# Side-chain replacements in a minibinder against a C2 domain-containing protein from Clytia hemisphaerica

Target sequence: RLLSELDDIDKESSLASVSILLCHQATYNKLEVTVQKACNLPRIGMGGQPSTYATVQLFKEDSVDKKDIVVKRNSRDPVFKEMVEFDVNIDANCPLSRYSLVISLIHKAGIVGRDEILGHVIFSISSPQKSAAEHWKFICDTPHQHLEQSHSLVDPDELLNSNESSST

Starting minibinder sequence: RRRRRRRRRLARARMYTLLFLYFYSMARRTDDDDDARFLRSIARAGARAADAASNDRSMFRFMESLLASQ

All structures and binding outcomes described here come from computation, and none has been measured.

## F23W and A45G

In the F23W/A45G mutant, predicted recognition of the target is far poorer than in the template (the best design so far, here the starting one). Binder F23, in helix 1, lies against F59, S100 and V102 on the target's strands, while binder A45, in helix 2, meets target D62 and S63. The mutant cannot be placed reliably on the target, so its contacts are unknown. Tryptophan may be too bulky for the site, and glycine both removes a methyl group and tends to destabilize a helix. Either replacement could be responsible.

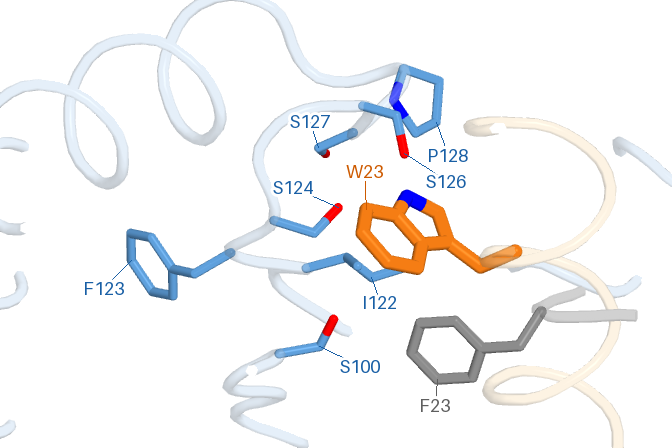
F23W near target S100, I122 and P128, with the mutant laid onto the template's pose, the old side chain gray, the new one orange and target residues blue. Here and below, any dashes link polar atoms that lie close in one sampled model; the text follows the consensus of the predictions, so the two can differ.

## L18F and L19I

Binding computed for L18F/L19I is essentially unaltered, and the template is kept. In helix 1, binder L18 only grazes target P156, D157 and L160, whereas F18 rests against H120, I122, V154, P156 and L159. Binder I19 keeps the leucine's partners, target F59 and V102. Small shifts elsewhere include binder F23 losing target F59 and binder A45 gaining it. Both positions appear to accept these hydrophobic alternatives, at least together, but the wider contact brings no net benefit.

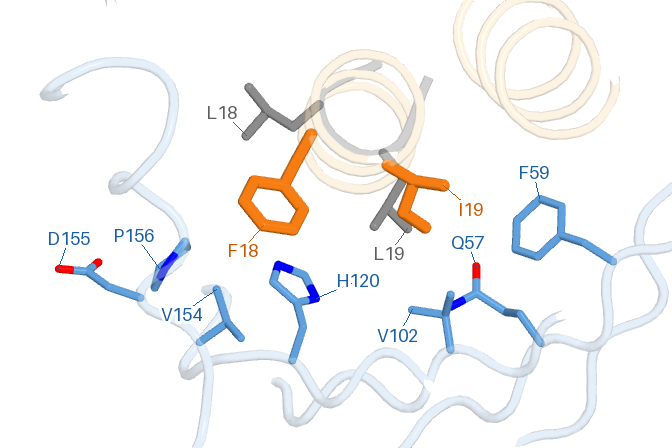
L18F and L19I among target F59, V102, H120, V154 and P156.

## F38R

In the F38R mutant, the binder's modelled hold on the target is weaker. Binder F38, in helix 2, sits against target E61, C94 and R98, and with arginine there no dependable arrangement of the complex emerges. An aromatic ring can cover the nonpolar stretches of charged side chains. Arginine gives up that ring and brings positive charge toward target R98, which may outweigh any attraction to E61.

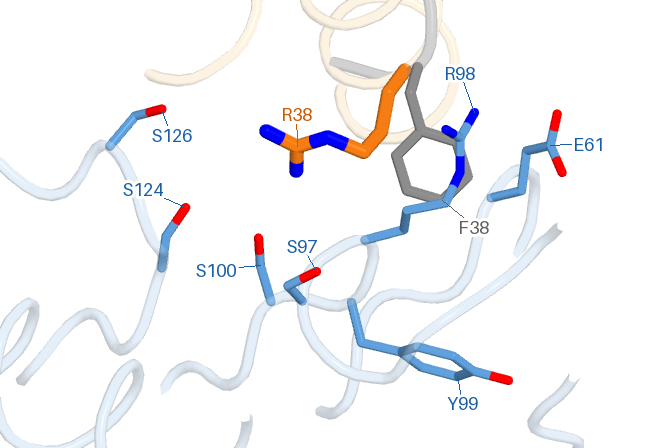
F38R near target E61, R98 and Y99.

## Y22W

With Y22W, predicted recognition is poorer than in the template. Binder Y22, in helix 1, contacts target I122, P128 and L159. Tryptophan keeps I122 and L159 but exchanges P128 for V154, P156 and L160. Elsewhere, binder M26 gains target S127 and binder F38 loses target E61. The larger ring reaches more hydrophobic surface, yet the result suggests that tyrosine's fit toward P128 is worth more.

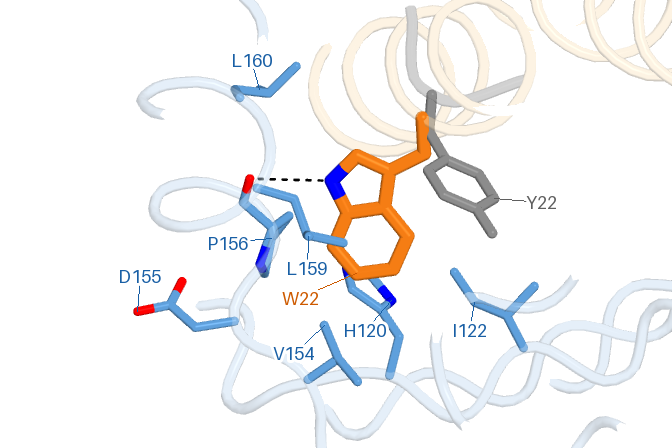
Y22W beside target I122, V154, P156, L159 and L160.

## R7F and F23R

Much weaker binding is computed for R7F/F23R. Binder R7, early in helix 1, donates hydrogen bonds to the backbone of target loop residues I111 and G113, which phenylalanine cannot do. Arginine at binder position 23 would put a charge into the largely nonpolar site at target F59 and V102. That is a plausible cause, but the mutant has no trustworthy bound structure and the two effects cannot be separated.

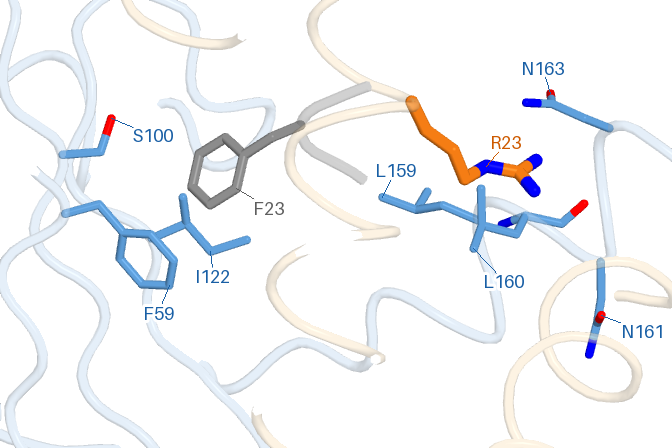
F23R near target F59, S100 and I122, with the mutant superposed on the template's pose.

## D34E

In the D34E mutant, the predicted hold on the target is about the same, and the template stands. Binder D34, in helix 2, makes only marginal contact with target R98, as does the glutamate. Lengthening the side chain preserves its charge without creating a salt bridge, consistent with a peripheral position.

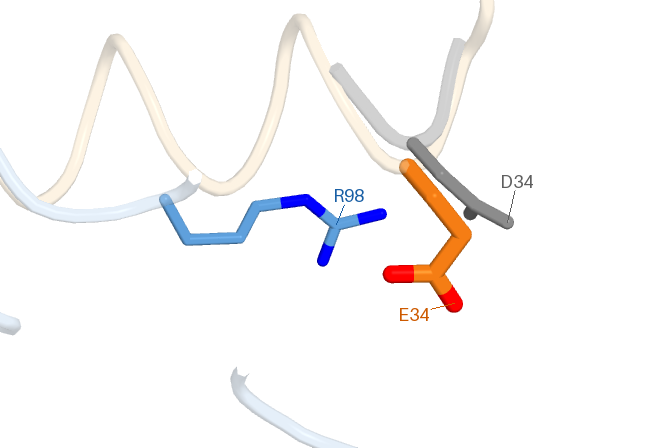
D34E near target R98.

## F38Y

Modelled recognition by the F38Y mutant roughly equals that of the template, so the replacement is not adopted. Tyrosine stays against target R98 and forms a hydrogen bond to the backbone of N93, but gives up the phenylalanine's contacts with E61 and C94. Binder R8 also gains a salt bridge to target D115. Taken with F38R, this suggests that an aromatic ring is what position 38 needs, with the hydroxyl optional.

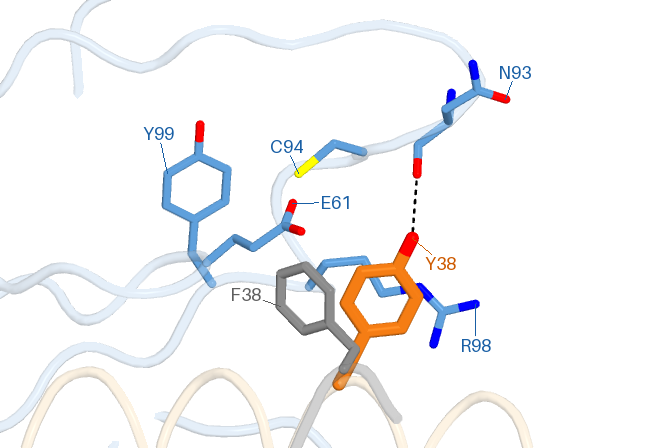
F38Y among target E61, N93, C94 and R98.

## I42V

The computation gives far weaker binding for I42V. Binder I42, in helix 2, lies against the target strand carrying F59 and K60, and the valine mutant finds no convincing position on the target. Valine is similarly branched but one carbon shorter. So large a response may mean that helix 2 depends on a close fit here, although no reliable structure is available to confirm a gap.

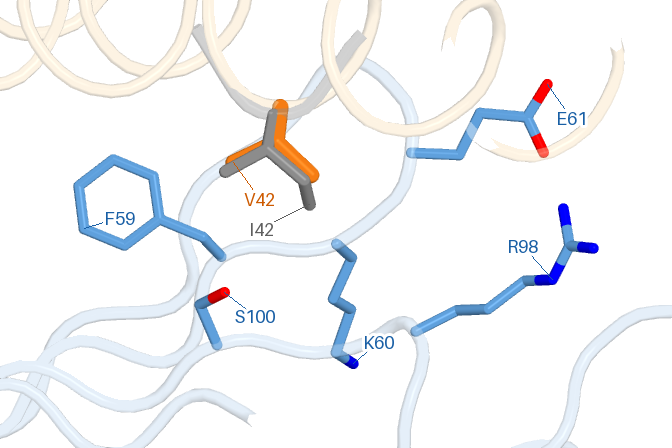
I42V beside target F59, K60 and E61.

## L19K and L21K

In the L19K/L21K mutant, the binder's expected hold is much weaker. Both leucines belong to helix 1, with L19 meeting target F59 and V102 and L21 meeting target L160. The way the mutant would bind is left unresolved. Lysine is costly to remove from water without an acidic partner, which probably makes it unsuitable against these hydrophobic residues. The loss cannot be assigned to either position alone.

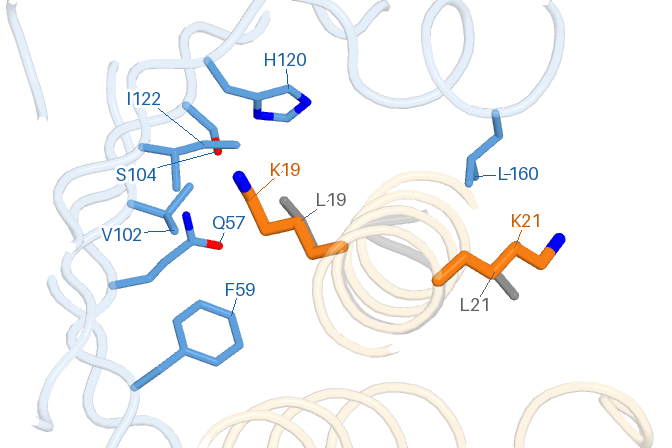
L19K and L21K near target F59, V102 and L160, with the mutant overlaid on the template's pose.

## R14N and R44K

For R14N/R44K, predicted recognition is far poorer than in the template. Binder R14, in helix 1, only brushes target D115 and I117, while binder R44, in helix 2, forms a salt bridge with target D62. Asparagine removes a positive charge near D115 and is less favorable in a helix. Lysine keeps the charge near D62 but offers less reach and fewer hydrogen bonds. With no credible model of the mutant complex, the original contacts do not fully explain a loss this large.

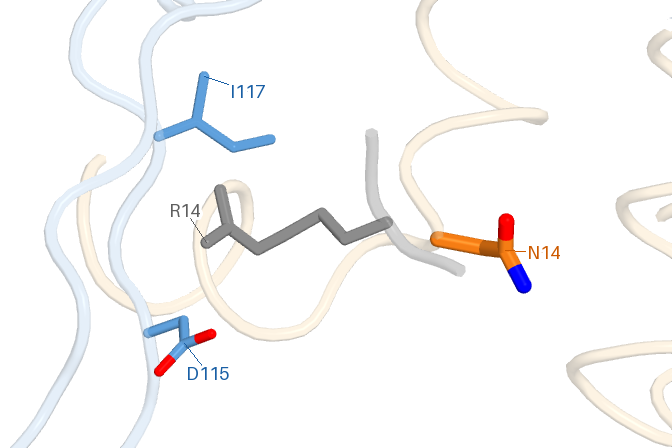
R14N near target D115 and I117.

## D35Q

Computed binding is far weaker for D35Q, and no well-defined complex is obtained. Binder D35, in helix 2, forms a salt bridge with target R98. Glutamine can still make hydrogen bonds, but it is longer and uncharged. Because this replacement is made alone, it points to the charge pair as an important anchor for helix 2.

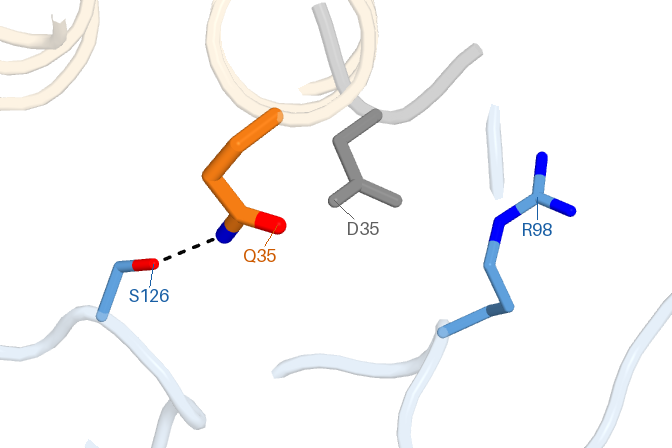
D35Q near target R98 and S126.

## R7Q and M26L

In the R7Q/M26L mutant, the predicted hold on the target is stronger, and this design becomes the template. Binder Q7 gives up the arginine's hydrogen bonds to the backbone of target I111 and G113 and only skims R114. Further along helix 1, L26 settles against target S126, which methionine scarcely reached.

Other binder residues adjust: R4 takes over a hydrogen bond to the backbone of target I111, R8 pairs with target D115, and the backbone of Y22 bonds to target N163. The gain may come from either replacement or from this resettling. It does indicate that arginine is dispensable at position 7, which casts more suspicion on F23R in the earlier R7F/F23R mutant.

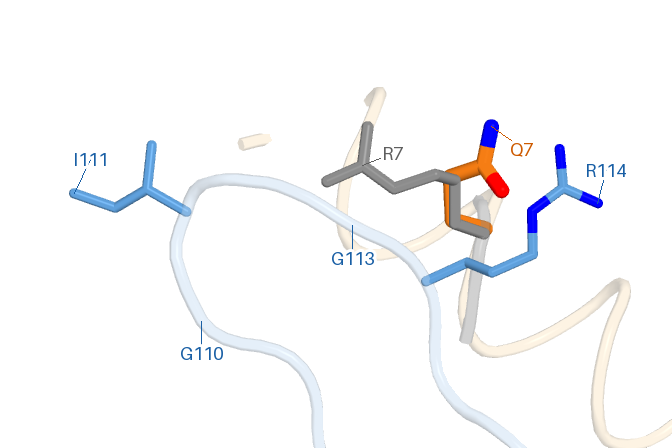
R7Q beside target G110, I111, G113 and R114.

## R29T

In the R29T mutant, modelled recognition is poorer than in the new template. Binder R29, late in helix 1, forms a hydrogen bond to the backbone of target N163 and lies along N163 and S166. Threonine makes only a glancing contact with target S167, and binder S25 also loses N163. At the other end of the helix, binder R4 and R8 lose their links to target I111 and D115. A long hydrogen-bond donor seems to help secure the target's C-terminal segment, which threonine is probably too short to do.

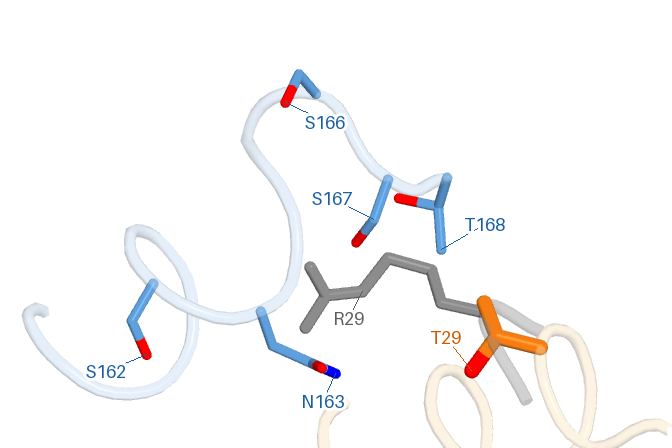
R29T near target N163, S166 and S167.

## Y22H

Much weaker binding is computed for Y22H. In the current template, binder Y22 rests against target I122, P128, L159 and N163, with its backbone also bonded to N163. The histidine mutant has no reliably predicted placement. Its smaller, more polar ring presumably fills this hydrophobic site poorly. Since tryptophan also loses ground, the site appears to favor a ring of tyrosine's size and character.

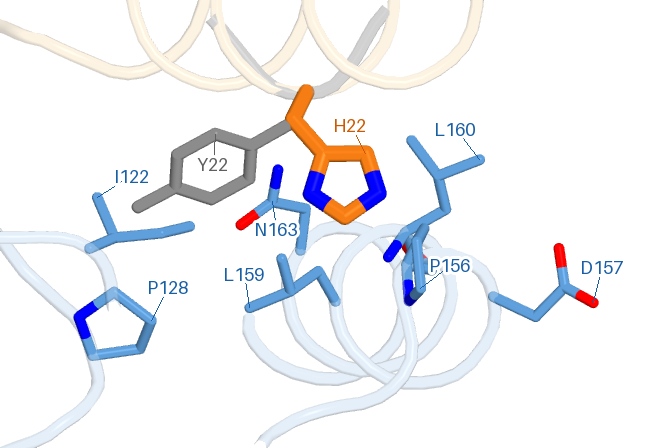
Y22H among target I122, P128, L159 and N163, with the mutant laid onto the template's pose.

## M15I

In the M15I mutant, the binder's predicted hold is far stronger, and it becomes the template. Binder M15, in helix 1, contacts target I117 and H120. Isoleucine keeps both and adds I106, and its branched, less flexible side chain plausibly fits this strand surface more snugly.

Nearby polar contacts are rearranged. Binder R4 leaves the backbone of target I111 for a salt bridge with D115, lying against the like-charged K108. Binder R8 loses its bridge to D115, and binder R12 loses its hydrogen bond to target Y53. Improvement despite these losses suggests that hydrophobic fit counts for more here than any particular surface bond.

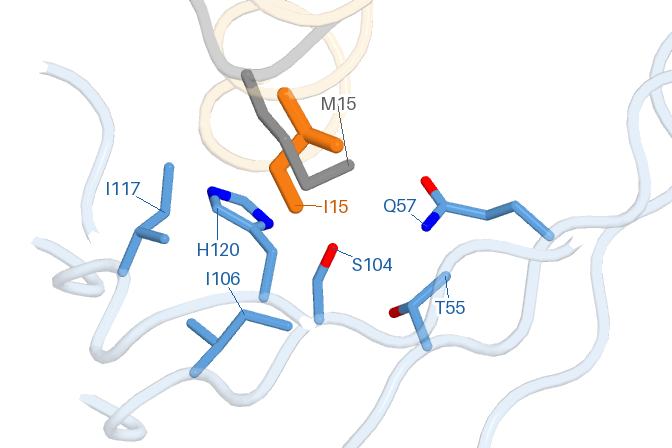
M15I among target I106, I117 and H120.

## R4S

With R4S, predicted recognition is about equal to that of the template, which is retained. Near the start of helix 1, serine gives up the arginine's salt bridge to target D115 but replaces the close approach to positively charged K108 with a hydrogen bond. Binder Q7 also gains contact with D115. The lost attraction and the relieved repulsion may roughly cancel.

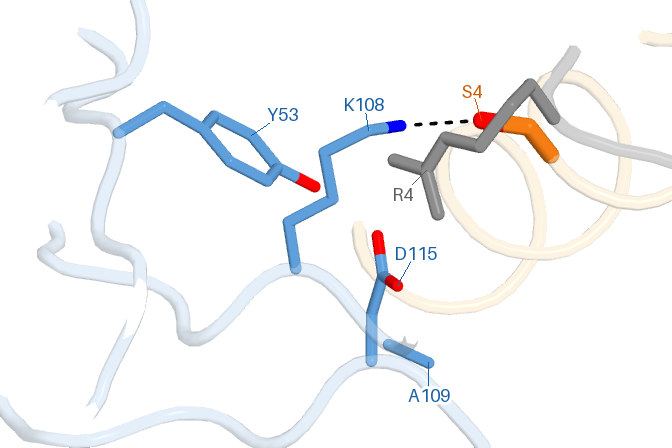
R4S near target K108 and D115.

## The resulting design

The best design carries R7Q, M15I and M26L. It is predicted to bind far better than the starting minibinder, and its interface is modelled with confidence.

Final sequence: RRRRRRQRRLARARIYTLLFLYFYSLARRTDDDDDARFLRSIARAGARAADAASNDRSMFRFMESLLASQ

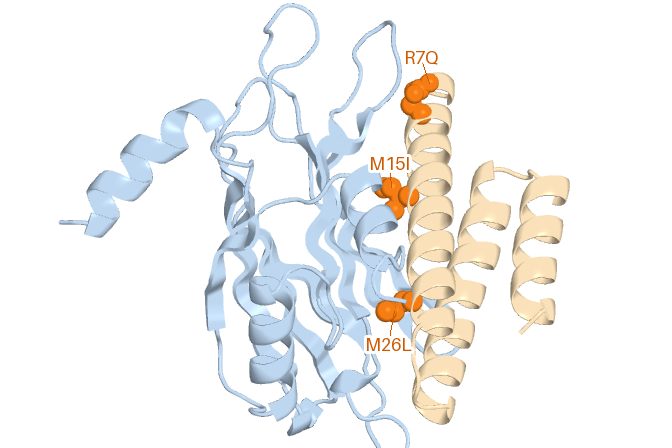
The whole final complex, with the target pale blue, the binder pale orange and side chains that differ from the start shown as orange spheres.

## What the target asks of a binder

The predictions favor a hydrophobic face on binder helix 1. Isoleucine suits position 15, against target I106, I117 and H120, and tyrosine suits position 22, against target P128 and L159. Leucine or isoleucine at 19 and phenylalanine at 23 cover the site around target F59, though these positions are tested only in paired replacements. Arginine at 29 reaches target N163. Glutamine at 7 and leucine at 26 are favored as a pair.

On helix 2, the predictions favor aspartate at 35 and phenylalanine or tyrosine at 38, both facing target R98, and isoleucine at 42 against target F59. Binder R44, paired with target D62, and binder R14 are best retained, since replacing them together is costly.

The predictions disfavor positive charge at hydrophobic contacts, loss of the charge at 35, shorter side chains at 29 and 42, and histidine or tryptophan at 22. Tryptophan at 23 combined with glycine at 45 is also unfavorable. Binder positions 4, 18 and 34 appear tolerant of the alternatives tried. Overall, a close fit at the central contacts seems to matter more than a larger area of contact.